Engineer: A phenylalanine sits amid the helices of this site on SdhE, an FAD assembly factor from Phyllobacteriaceae. Our binder is a nanobody.

The target sequence: MTGTTRSSHDLDPRRRRALVRSWRRGTREMDLVLGGFADAEIDRLSEDELAQYEALLEVPDTQLFKWVTGEATVEPLHDTPLFARILATRAN

The starting nanobody: EVQLVESGGGLVQTGDSLRLSCAASGSITSLFNAAWFRQAPGKQRELVARVILFDMIEYADFAKVRFTISRDTAKQTVYLQMSSLRPEDTAVYYCAVRANGKRYWGQGTQVTVSS

The two are predicted to dock like this:
Amino acid sequence: MTGTTRSSHDLDPRRRRALVRSWRRGTREMDLVLGGFADAEIDRLSEDELAQYEALLEVPDTQLFKWVTGEATVEPLHDTPLFARILATRAN
Amino acid sequence: EVQLVESGGGLVQTGDSLRLSCAASGSITSLFNAAWFRQAPGKQRELVARVILFDMIEYADFAKVRFTISRDTAKQTVYLQMSSLRPEDTAVYYCAVRANGKRYWGQGTQVTVSS
Repeated sequence: MTGTTRSSHDLDPRRRRALVRSWRRGTREMDLVLGGFADAEIDRLSEDELAQYEALLEVPDTQLFKWVTGEATVEPLHDTPLFARILATRAN
Repeated sequence: EVQLVESGGGLVQTGDSLRLSCAASGSITSLFNAAWFRQAPGKQRELVARVILFDMIEYADFAKVRFTISRDTAKQTVYLQMSSLRPEDTAVYYCAVRANGKRYWGQGTQVTVSS
């Protein structure tokens, strides 16, 4: 069972939507990767970083899974410091 | 550039335990896909244990009961705890990590189990 552990009532609508989308990935593992990141970081992303994150959320989870596990090379559009921060989120 | 260095191997007797360590350094960003493999003389390299993301763990049949893979991400280290060692466990043990579409290998650490 996964889900956000932070309040979203203080977020602007754009960030609130991104937070919800981060926890609605269809697998526990992807929820934890993206939802965990969003819980910790969504309120601190710059406008450019938020745009990058929103674009990343549009990528199918099967592809994202391959990127976060290192099975495939992340596409150049998404090869950003933001993506590196997501990978640096807890592995244990 | 990712570098992996295994340690903890050696000569032990049947029934002994060993803990192997794999220190990751360089441009590694996560240990989300880490594994131990082994290779005995004249044999192909085979999976011992793999951990993906948080707790998706796979063990080879010979390892399921006797071996445990774990990680300490603060130390960027992967472990293999081996118990009830047998002569057939004699092999070079390799750490592997997948990142950015590539698998990186350590140099290996020799484990020799005498009867």

How do they meet?

Analyst: All structures and binding effects here are computed, and none has been tested experimentally. Numbering runs sequentially along each chain. That phenylalanine, target F65, lies against the binder's CDR2, which also reaches target R28, E29, L32 and V33. CDR1 meets target V68, T69, L87 and A91, while CDR3 hydrogen-bonds to the loop at target G70 and T73. Every replacement is in the binder, and each mutant is compared with the working design, the best so far.

Engineer: What do L31T and N33L do in CDR1?

Analyst: They bring a large predicted loss, with no reliable pose. Binder L31 has no steady contact, but N33 hydrogen-bonds to the backbone of target T69, which a leucine side chain cannot do. Either replacement could be responsible.

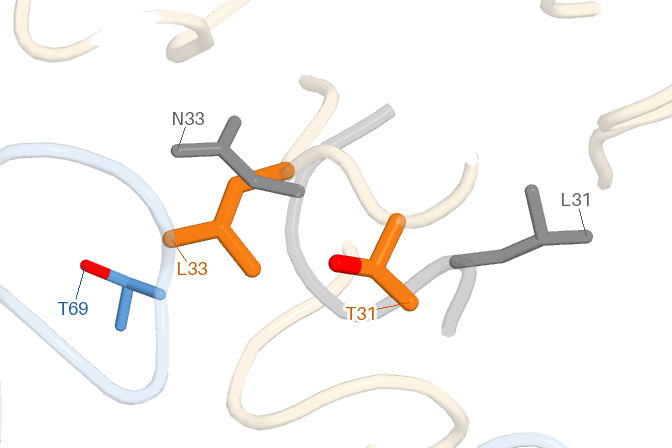
N33L and L31T near target T69, with old side chains gray, new ones orange and target residues blue. Throughout, dashed lines are the polar contacts of just the one model drawn; a bond that most other predictions lack is treated as absent in the text.

Engineer: And S30E with F32V?

Analyst: That mutant is far less likely to bind, by the model, and cannot be placed confidently. Binder S30 rests on target L87, and F32 on target V68, T89 and A91. Adding charge while shrinking the ring plausibly spoils a largely nonpolar fit.

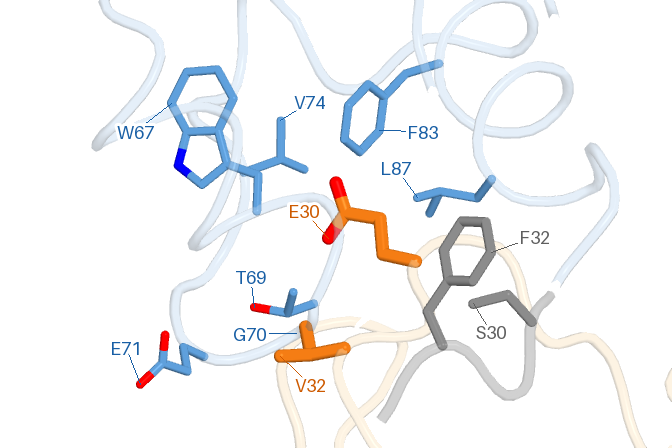
F32V and S30E laid onto the earlier pose, near target T69, V74, F83 and L87.

Engineer: What about D55W in CDR2?

Analyst: It is predicted to impair binding severely. Binder D55 forms a salt bridge with target R28, though it sits near the like charge of target E29. Tryptophan gives up that bridge and may be too bulky; no dependable pose emerges.

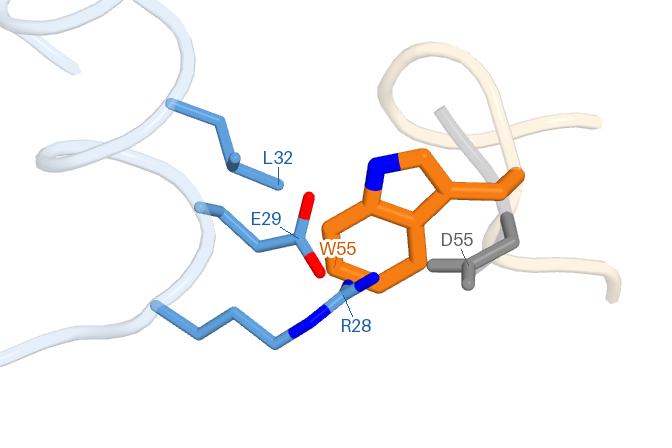
D55W laid onto the earlier pose, beside target R28, E29 and L32.

Engineer: How do T29L and N33G fare?

Analyst: The predicted loss is large, and the placement uncertain. Binder T29 only grazes target L87 and A88. Glycine removes the side chain that bonds to target T69, a possible cause, though the two replacements are not separated.

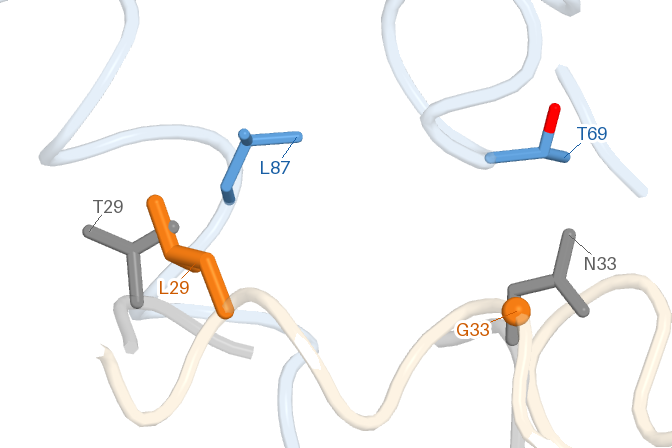
T29L and N33G with target T69 and L87.

Engineer: Suppose we combine L53Y and R98D.

Analyst: By the model, the nanobody becomes much less likely to bind, with no settled pose. Binder L53 nestles against target E29, F65 and T69, where tyrosine may not fit. In CDR3, R98D puts a negative charge near target E71, which could also hurt.

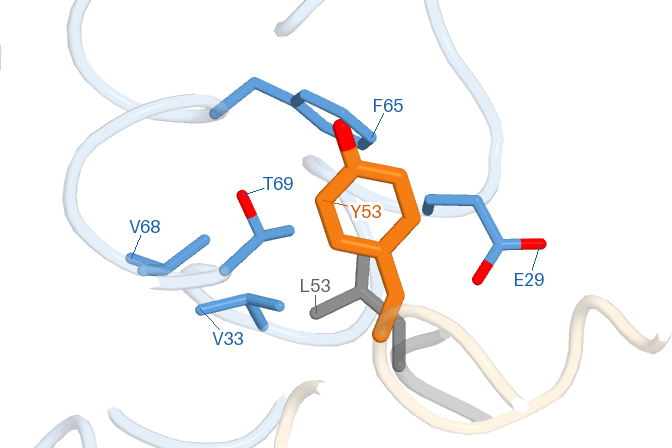
L53Y laid onto the earlier pose, among target E29, V33, F65, V68 and T69.

Engineer: What happens with T29F and G101N?

Analyst: A large predicted loss. Yet binder F29 packs against target L87, and N101 keeps glycine's backbone bond to target G70 while adding contact with target E71 and A72. The contacts don't explain this result.

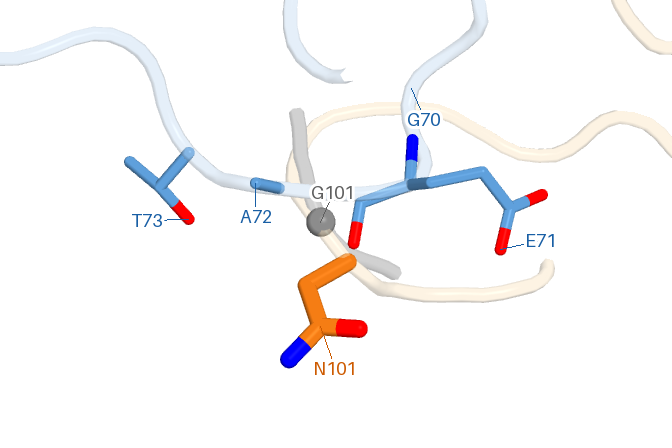
G101N beside target G70, E71, A72 and T73.

Engineer: And N33V alone?

Analyst: It is predicted to impair binding greatly, leaving no trustworthy pose. This isolates binder position 33. Valine, like leucine and glycine, has no side-chain donor for the backbone of target T69, so that hydrogen bond probably matters.

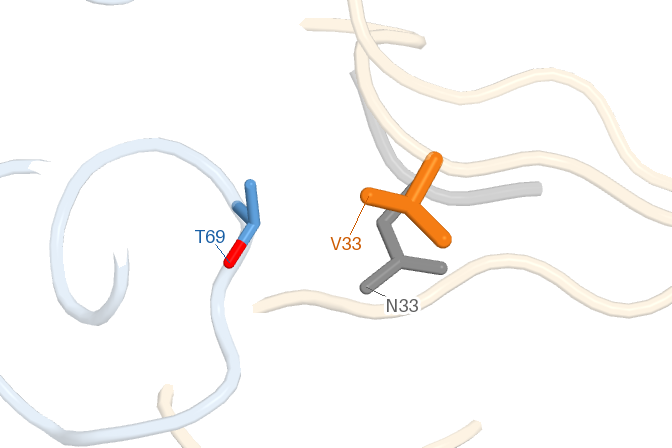
N33V next to target T69.

Engineer: What does T29I do?

Analyst: It gives a predicted gain and joins the working design. Binder I29 has no steady contact itself, but binder S30 gains a hydrogen bond to the backbone of target L87, and the framework's T73 gains a backbone bond to target N92. The benefit may be indirect, through how CDR1 sits.

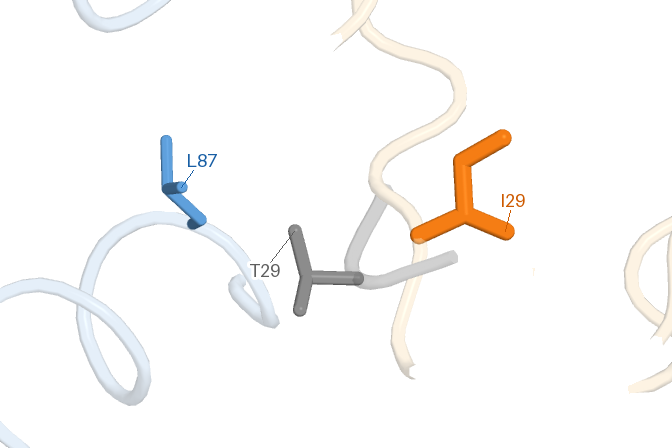
T29I near target L87.

Engineer: On that background, how about L53Y with D55N?

Analyst: The mutant is far less likely to bind, by the model, and its pose is unresolved. Tyrosine again replaces binder L53, which now also touches target V33, and neutral asparagine cannot keep the salt bridge to target R28. Neither can be blamed alone.

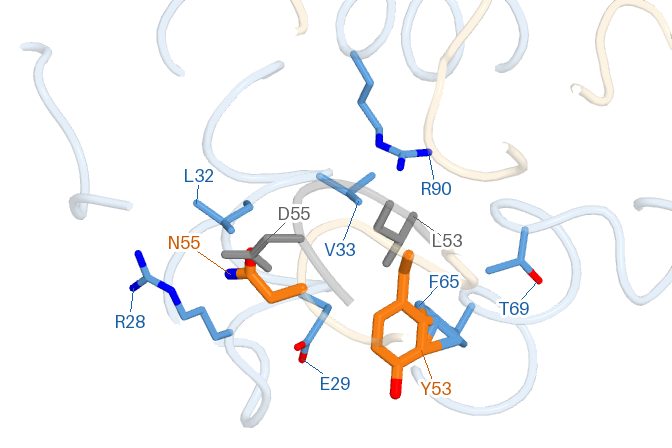
L53Y and D55N with target R28, E29, V33, F65 and T69.

Engineer: And I52K with D55E?

Analyst: Another large predicted loss, without a credible pose. Binder I52 brushes target F65 and T69, an uncharged surface that probably suits lysine poorly. Glutamate retains the charge that pairs with target R28, but its extra length may change the geometry.

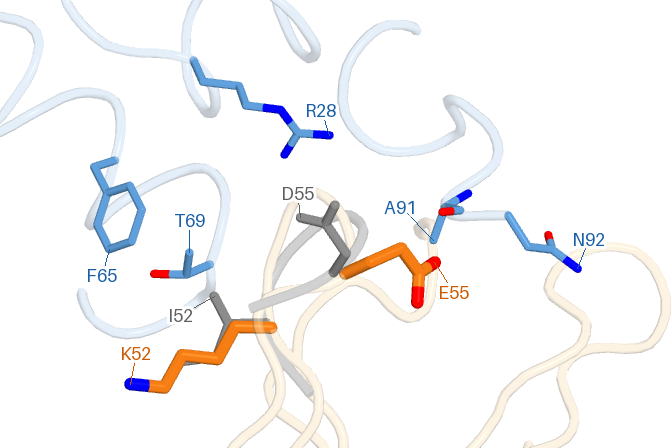
D55E and I52K laid onto the earlier pose, near target R28, F65 and T69.

Engineer: What if D55W comes with S30I?

Analyst: The pair is predicted to impair binding badly, and the pose shifts. Binder W55 leaves target R28 for target L32, V33, R90 and A91, while binder I30 loses serine's hold on target L87. CDR1 finds new contacts, but binder F32, L53 and F54 lose target A91, T69 and L32, respectively. The new packing apparently does not compensate.

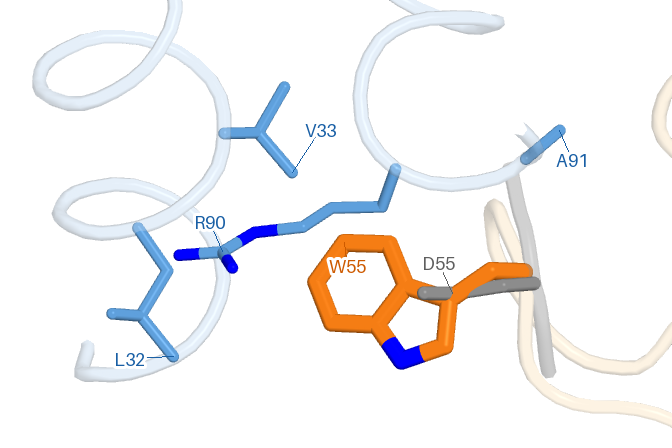
D55W by target L32, V33, R90 and A91, with the old binder laid onto the new pose.

Engineer: How about S30N and D55H?

Analyst: This mutant is more likely to bind, by the model, so both replacements join T29I in the working design. Binder N30 keeps the bond to target L87's backbone and packs against target A91. Binder H55 trades the salt bridge for packing on target R28 and hydrogen bonds to target E29, which may suit this mixed-charge patch better. Binder I29 settles onto target L87 and A88, although binder T73 loses its bonds to target N92. The two replacements share the credit.

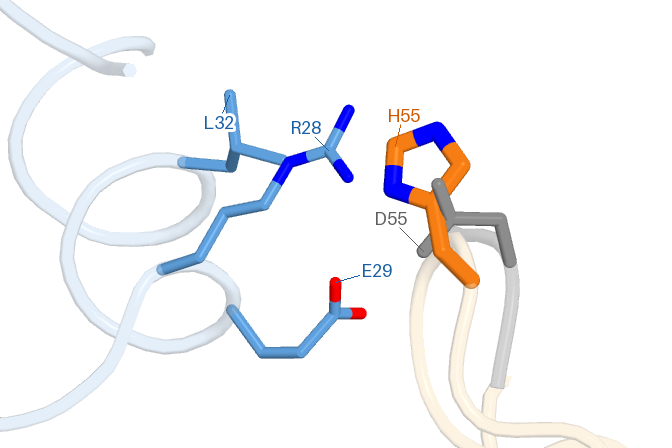
D55H beside target R28, E29 and L32.

Engineer: What comes of L53V with N100L?

Analyst: The predicted loss is large, with no convincing pose. Valine may be too short to span target E29, V33, F65 and T69 as leucine does. Binder N100 bonds to target T73 through its backbone, so leucine's effect there is harder to judge.

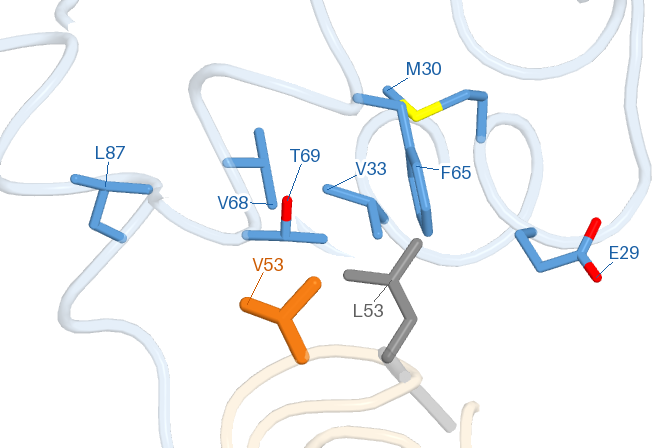
L53V among target E29, V33, F65, V68 and T69.

Engineer: And I52E by itself?

Analyst: It is predicted to impair binding sharply, and the docking is uncertain. Binder I52 now packs against target F65 and T69. As with lysine, the likely problem is a charge where a hydrocarbon side chain fits.

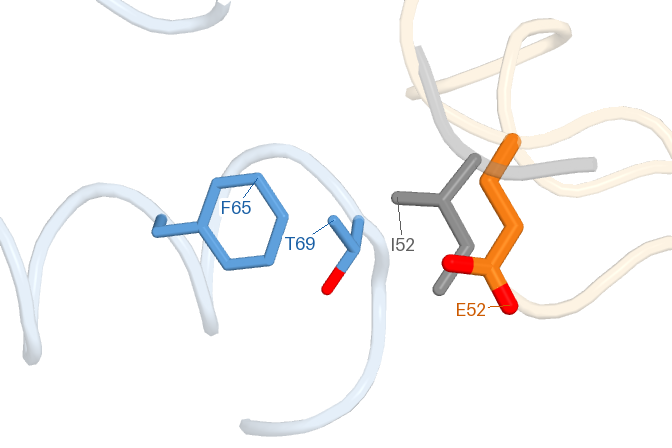
I52E next to target F65 and T69.

Engineer: What does F32R do?

Analyst: It makes the nanobody less likely to bind, by the model. Binder F32 lies across target V68, R90 and A91. Arginine touches target V68 and L87 and hydrogen-bonds to their backbones, but gives up target R90 and A91. The ring's broad packing seems worth more than those bonds.

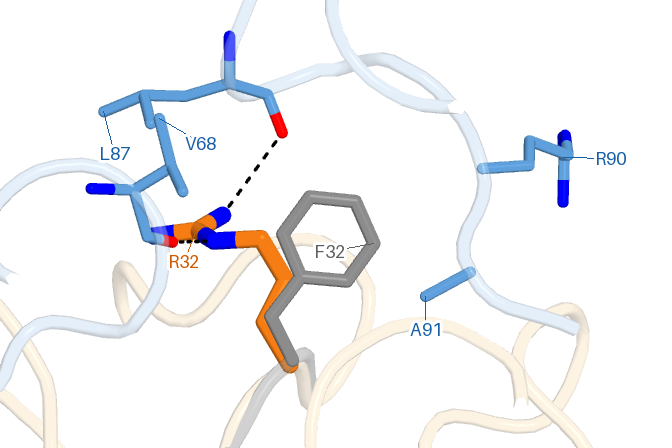
F32R among target V68, L87, R90 and A91.

Engineer: And R98K with G101E in CDR3?

Analyst: A predicted loss. Binder K98 makes a salt bridge with target E71, which arginine hardly touches, and binder E101 keeps the bond to target G70 while contacting target A72. However, binder N100 loses its backbone bond to target T73, which may outweigh the additions.

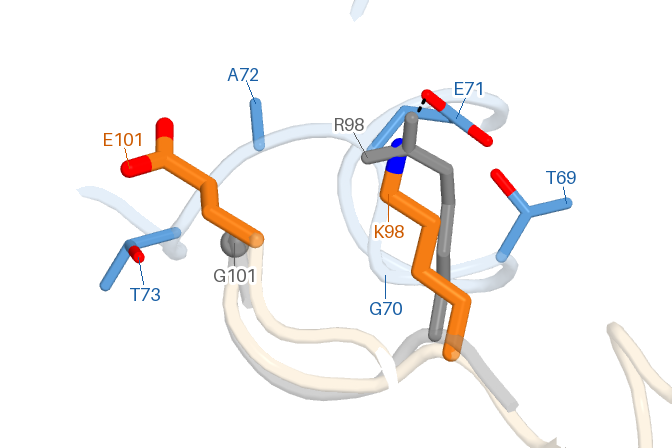
G101E and R98K along target T69, G70, E71, A72 and T73.

Engineer: Which design comes out best?

Analyst: The one carrying T29I, S30N and D55H, a large predicted gain over the start, with a confidently modelled interface.

Its sequence: EVQLVESGGGLVQTGDSLRLSCAASGSIINLFNAAWFRQAPGKQRELVARVILFHMIEYADFAKVRFTISRDTAKQTVYLQMSSLRPEDTAVYYCAVRANGKRYWGQGTQVTVSS

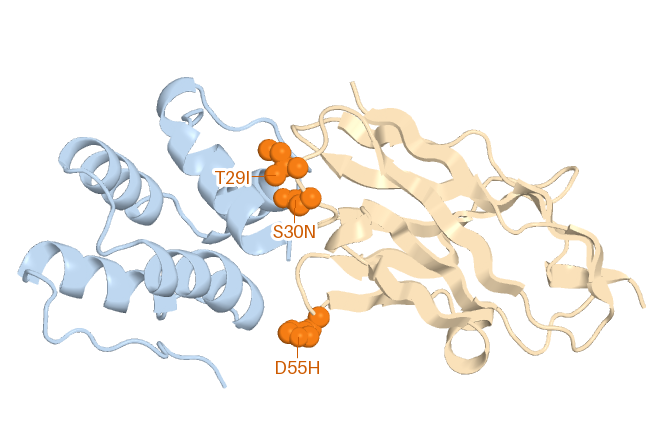
The final complex, with the target pale blue, the binder pale orange and side chains that differ from the start as orange spheres.

Engineer: So what does this target want from a binder?

Analyst: The predictions favor nonpolar packing bordered by hydrogen bonds. Binder I52, L53, F54 and M56 cover the surface around target F65 and V33, F32 spans target V68 to A91, and I29 rests on target L87 and A88. Asparagines at binder positions 30 and 33 bond to the backbones of target L87 and T69. Histidine at 55, alongside N30, suits target R28 and E29, while the backbones of binder N100 and G101 hold the target loop.

The predictions disfavor charge at binder positions 32 and 52, tryptophan at 55 and losing the asparagine at 33. Resizing L53 or enlarging G101 also looks unfavorable, though the evidence comes only from paired replacements. Added contacts are no guarantee of a predicted gain, especially when existing ones are lost.